User: How does this 68-residue minibinder sit on its target, a portion of bacterial phosphoenolpyruvate carboxylase?

Target: MKLQQALGSSHPEPYREYLRDTRERLKATRHWLAEKLHGNDADDSQVIKTKDELLQPLLLCYRSLLACNLPEIANGKLLDFIYRVNSFGIELLKLDIR

Starting binder: NKAKEDIDELIFDFLFIIFLLQAYNNFDFDEIAKRIKSMAKDLLSDEQLDEMFKFFEKIKKKRKKRKN

Model: Its first helix lays Ile7, Leu10, Ile11, Phe14 and Ile17 along a hydrophobic surface that includes the target's Leu19, Leu26, Leu78 and Phe81. Alongside, binder Asp6, Asp8, Glu9 and Asp13 form salt bridges with target Arg16, Lys77, Arg23 and Arg30, respectively. The second helix meets target Arg84 and Phe88, and the third reaches Leu37 and His38. All structures and binding changes here are computed predictions, not lab measurements.

User: What does L10E/A23V do to the binder?

Model: Predicted binding is reduced. In the first helix, Leu10 rests against target Leu19 and Leu58, and Ala23 against target Leu37. The mutant cannot be placed reliably. Burying a charge among leucines is a plausible cost, though valine may contribute.

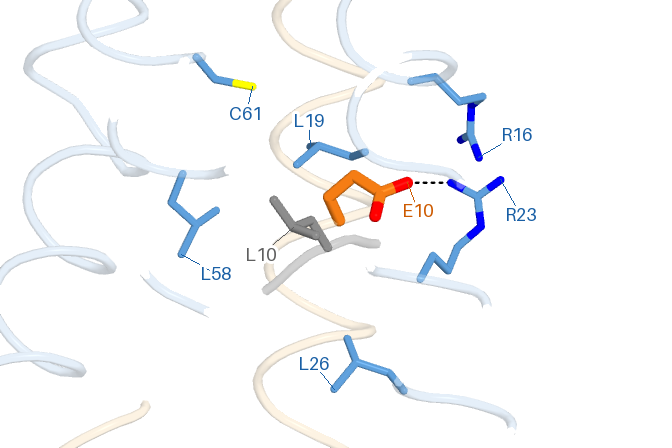
L10E, with the old side chain gray, the new one orange, and target residues including Leu19, Leu26 and Leu58 blue. These views use one predicted model apiece and draw its polar contacts as dashes; some don't hold up in repeat predictions, and the text doesn't count them.

User: What about I11M/F12Y?

Model: Predicted binding is essentially unchanged, so the start remains the running best. Met11 keeps isoleucine's contact with target Phe81 but loses Lys77. Tyr12, like phenylalanine, only grazes target Arg30. Both mutations largely preserve side-chain character, which may explain the tolerance.

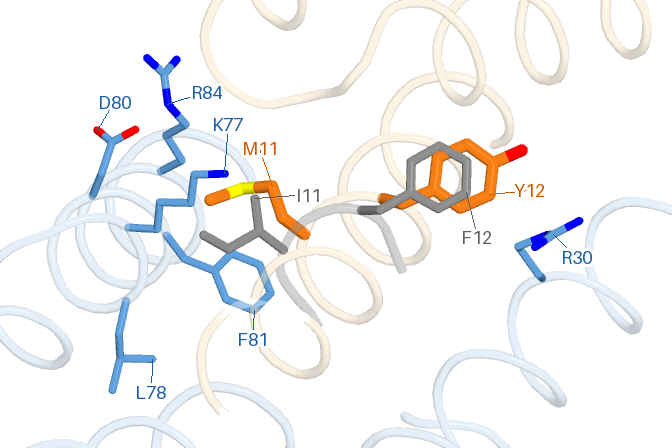
I11M/F12Y beside target Arg30, Lys77 and Phe81.

User: And D8R/F14W?

Model: This pair reduces predicted binding, and no dependable pose emerges. Arginine puts a positive charge where Asp8 pairs with target Lys77. Tryptophan may be too bulky for Phe14's place among target Leu26, Leu54, Leu58 and Phe81. Either could be responsible.

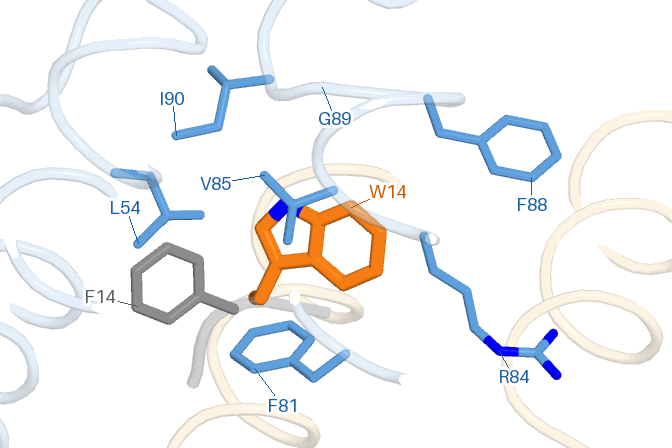
F14W among target Leu54, Phe81, Val85 and Phe88.

User: How does L21I/R63H fare?

Model: It leaves predicted binding about the same. Ile21 retains leucine's contacts with target Leu33 and Leu95 and adds Leu93, without evident benefit. In the binder's third helix, position 63 only brushes target Leu37 with either side chain.

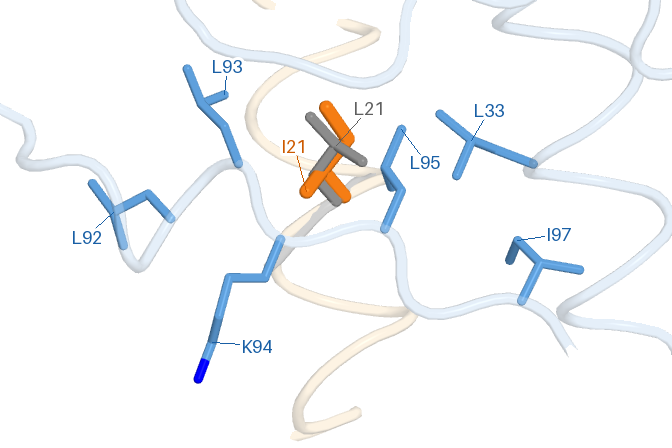
L21I near target Leu33, Leu93 and Leu95.

User: What happens with I18L/R66K?

Model: Predicted binding is again unchanged. Binder residue 18 trades target Phe81 for Phe88 and Leu92, apparently an even exchange of hydrophobic partners. Near the binder's end, Arg66 skims target Leu37, while Lys66 skims His38.

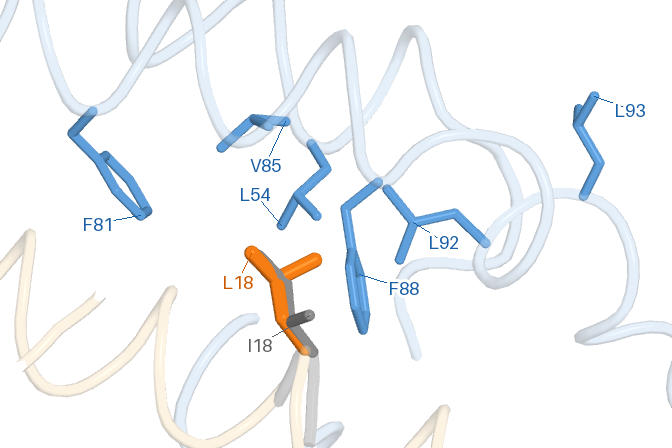
I18L with target Phe81, Phe88 and Leu92.

User: And L20F/A23D?

Model: Predicted binding is greatly reduced. Binder Leu20 fits against target Arg30 and Leu33, and Ala23 against target Leu37. A larger ring might crowd the first site, and aspartate is a poor partner for leucine at the second, but there is no trustworthy mutant pose to check this against.

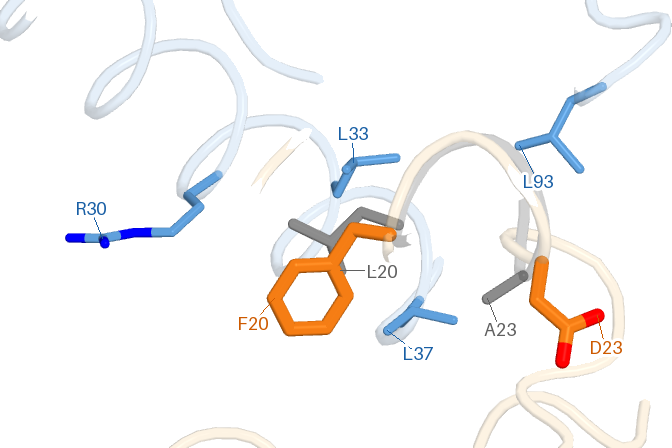
L20F/A23D beside target Arg30, Leu33 and Leu37.

User: What does M39Q/R66Y give?

Model: Predicted binding holds level, and the start is still the running best. In the second helix, Gln39 keeps methionine's backbone hydrogen bond to target Arg84 but loses the packing against Phe88. Tyr66 settles against target His38, where Arg66 has only a glancing contact with Leu37. The effects may be small or may cancel.

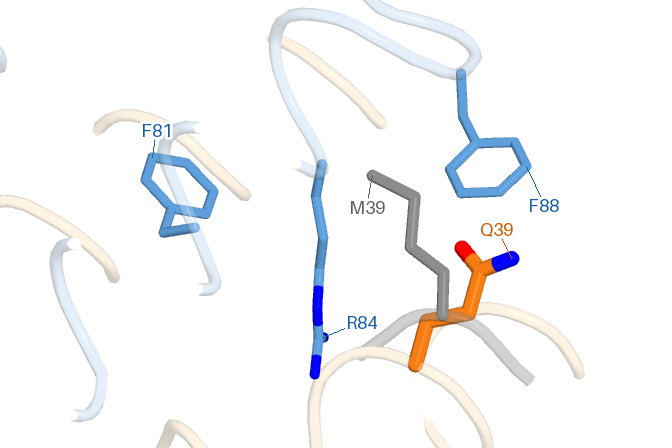
M39Q near target Phe81, Arg84 and Phe88.

User: How about N1S/K4E?

Model: Predicted binding is improved, making this the running best. At the binder's tip, Asn1 has no stable contact, while Ser1 lightly touches target Ile73. Glu4 packs against that isoleucine, which Lys4 hardly reaches. Binder Ala3 also gains Ile73, and Asp6 bridges to target Arg23, although Phe14 loses target Leu26 and Leu58. Glutamate may suit both the start of a helix and this basic target surface, but the trial does not separate the mutations.

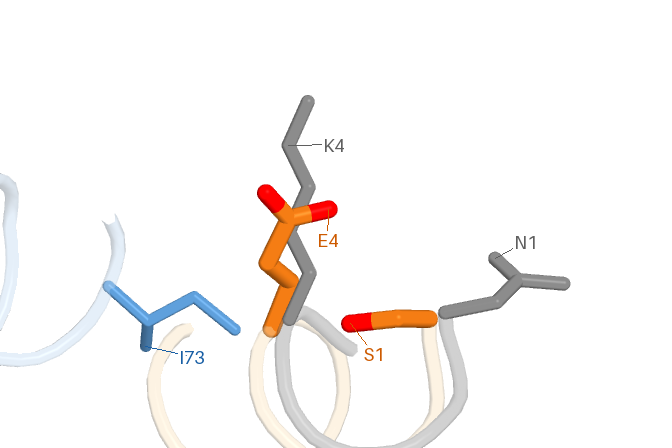
N1S/K4E beside target Ile73.

User: On that background, what does L21I/A23L do?

Model: It reduces predicted binding. Leu21 lies against target Leu33, Leu92 and Leu95, whereas Ile21 scarcely reaches Leu33. Leu23 loses alanine's contact with target Leu37, and the binder shifts. Since L21I is tolerated in an earlier pairing, extra bulk at 23 is the likelier cause, though the background differs.

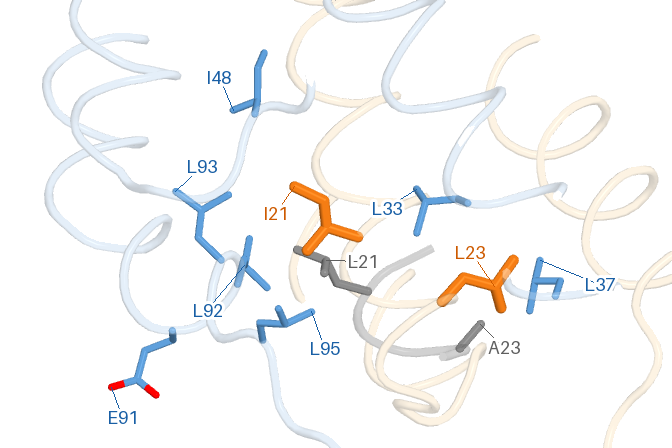
L21I/A23L with target Leu33, Leu37, Leu92 and Leu95.

User: And I11T/F12L?

Model: There is a large reduction in predicted binding, with no reliable placement. Binder Ile11 covers target Lys77 and Phe81, while Phe12 is marginal to target Arg30. Smaller, more polar threonine probably covers that surface poorly, though an effect of Leu12 cannot be excluded.

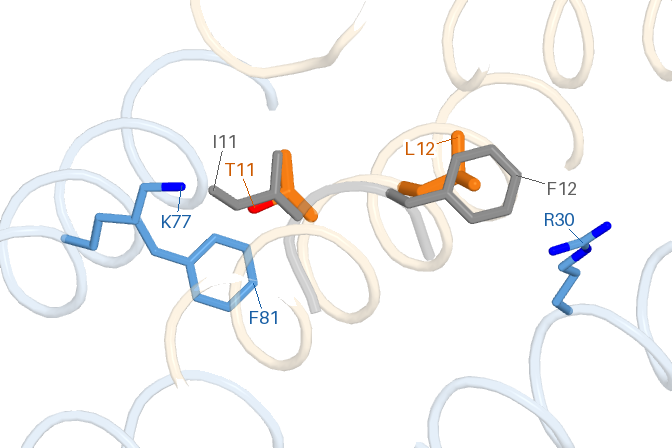
I11T/F12L near target Arg30, Lys77 and Phe81.

User: What comes of D13Y/M39V?

Model: Predicted binding is about unchanged, and neither mutation is kept. Tyr13 gives up aspartate's salt bridge to target Arg30, retains Leu26, and spreads across Arg23, Lys27 and Arg30. Val39 loses methionine's contact with target Phe88. Broader packing may make up for the missing charge pair.

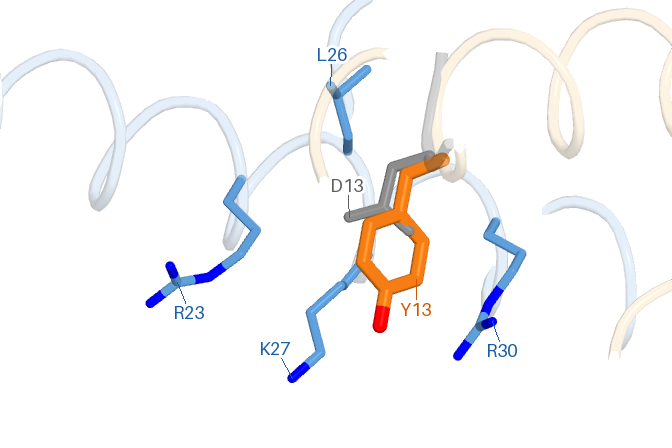
D13Y among target Arg23, Leu26, Lys27 and Arg30.

User: What about F12E/F14L?

Model: Predicted binding is reduced. Glu12 loses phenylalanine's faint contact with target Arg30. Leu14 keeps target Leu54 and Phe81 but exchanges Val85 and Ile90 for Leu26 and Leu58 as the binder moves. Leucine may fill this hollow less well than an aromatic ring, although the new charge could also matter.

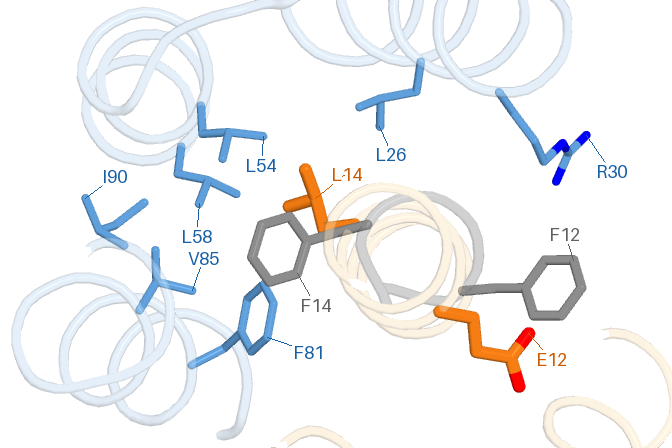
F12E/F14L with target Arg30, Leu54, Phe81 and Val85.

User: How does D13E/Y24L do?

Model: It improves predicted binding, and both mutations join N1S/K4E in the running best. The longer Glu13 keeps the contact with target Leu26 and the Arg30 salt bridge, while adding packing against Lys27 and Arg30. Leu24 loses tyrosine's hydrogen bond to the backbone of target Asp96, but keeps Lys36, Leu37 and Leu95 and gains Leu33. Longer reach, a better hydrophobic fit, or both could explain the gain.

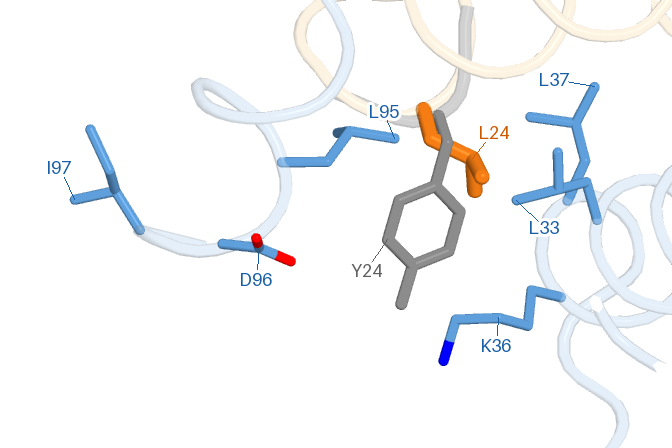
Y24L among target Leu33, Lys36, Leu37, Leu95 and Asp96.

User: And D6E/F16K?

Model: Here predicted binding is reduced. Asp6 bridges target Arg16 and Arg23, but Glu6 keeps only the Arg16 bridge. Lys16 lies against target Arg30, as Phe16 does, but brings like charges together. Both changes plausibly weaken the electrostatic match.

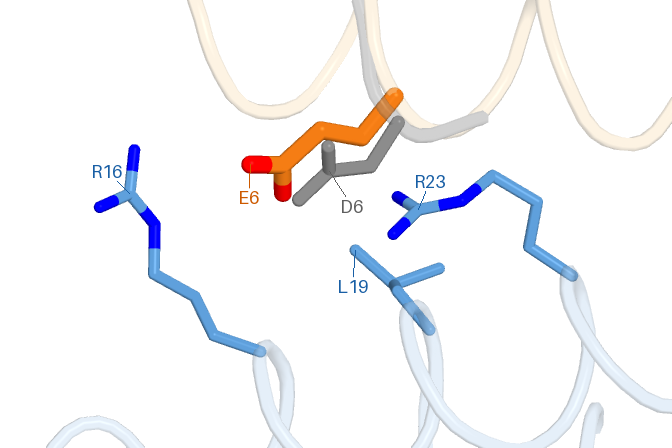
D6E beside target Arg16, Leu19 and Arg23.

User: What does I18Q/M39Q do?

Model: Predicted binding is improved, and the running best takes both mutations. Binder Ile18 and Met39 each pack against target Phe88, and neither glutamine does. Instead, Gln18 hydrogen-bonds to the backbone of Gly89 in a target loop, while Gln39 has no lasting contact. M39Q brings no gain in its earlier pairing, which points toward the new hydrogen bond without isolating it.

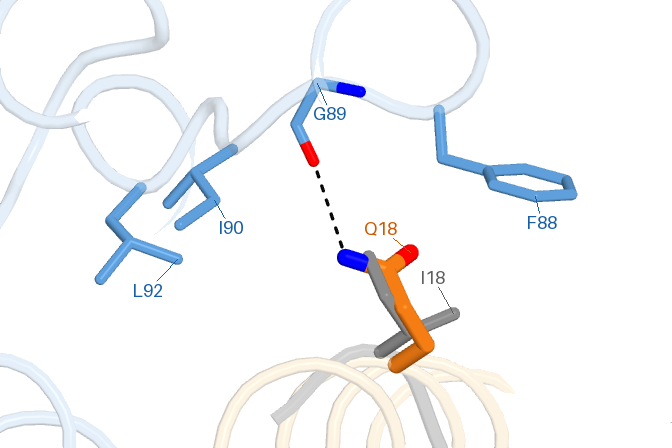
I18Q near target Phe88, Gly89 and Ile90.

User: What about K2I/A23H?

Model: The pair reduces predicted binding. Ile2 removes lysine's close approach to the positive target Arg16 and meets Tyr15 and Leu65, but binder Ala3 and Glu4 lose target Ile73. His23 only grazes target Leu37, where alanine fits closely. Disturbed packing at either end of the helix may outweigh the relief of repulsion.

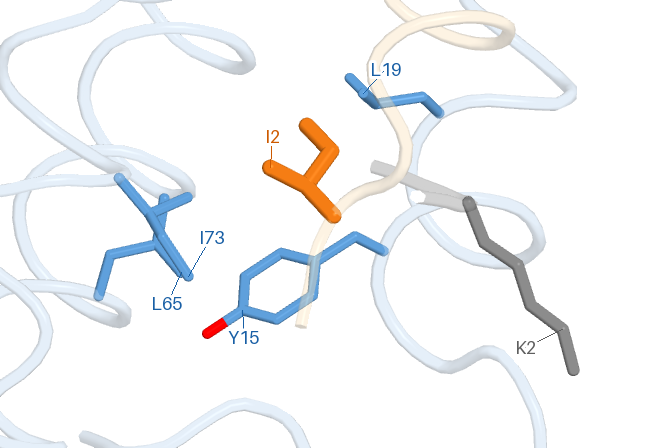
K2I near target Tyr15, Leu65 and Ile73, with the old binder overlaid on the new pose.

User: And I7E/Q18L?

Model: Predicted binding is sharply reduced. Glu7 hydrogen-bonds to target Tyr15 but gives up isoleucine's packing against Leu19, Lys77 and Leu78. Leu18 trades the hydrogen bond to target Gly89 for contact with Phe88. Leucine at 18 is tolerated earlier, so a charge at hydrophobic position 7 seems the larger problem, perhaps compounded by the lost backbone bond.

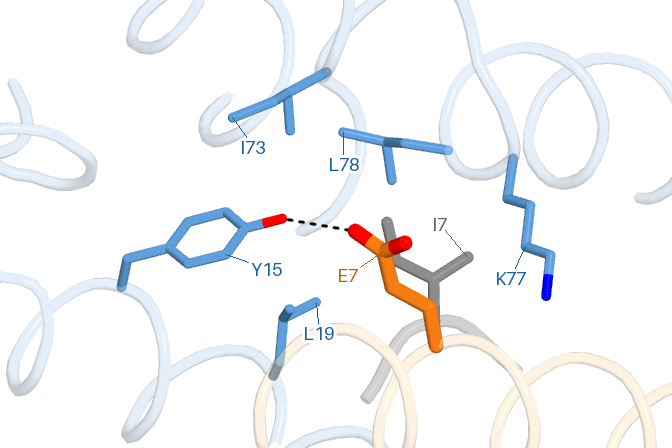
I7E among target Tyr15, Leu19, Lys77 and Leu78.

User: Which design is best overall, and what does this target want?

Model: The best carries N1S/K4E/D13E/I18Q/Y24L/M39Q. Its interface is confidently modelled, and predicted binding is greatly improved over the start.

Final binder: SKAEEDIDELIFEFLFIQFLLQALNNFDFDEIAKRIKSQAKDLLSDEQLDEMFKFFEKIKKKRKKRKN

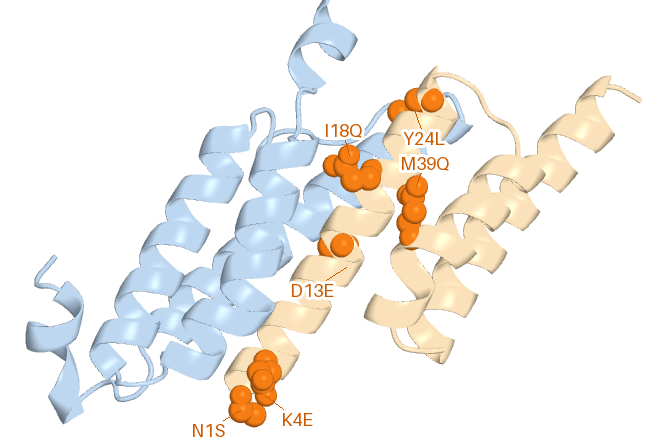
The final complex, with the target pale blue, the binder pale orange, and side chains that differ from the start as orange spheres.

Because the mutations come in pairs, preferences at single positions are inferences. The predictions favor a first helix with a hydrophobic face of Ile7, Leu10, Ile11, Phe14, Ile17, Leu20 and Leu21, supported by Leu43, Phe55 and Ile59 from the other helices. Methionine appears acceptable at 11, while phenylalanine is preferred at 14. Alanine seems to suit 23, since every larger replacement tried accompanies reduced predicted binding.

Along the edge, they favor binder Asp6, Asp8, Glu9 and Glu13 facing the target's arginines and lysines. The improved designs also bring Ser1 and Glu4 near target Ile73, leucine at 24, and a glutamine at 18 that reaches the target's loop backbone. The changes to avoid in the binder, by these predictions, are charge at 7 or 10, a small polar residue at 11, added bulk at 14, 20 or 23, and positive side chains at 8 or 16, opposite target Lys77 and Arg30.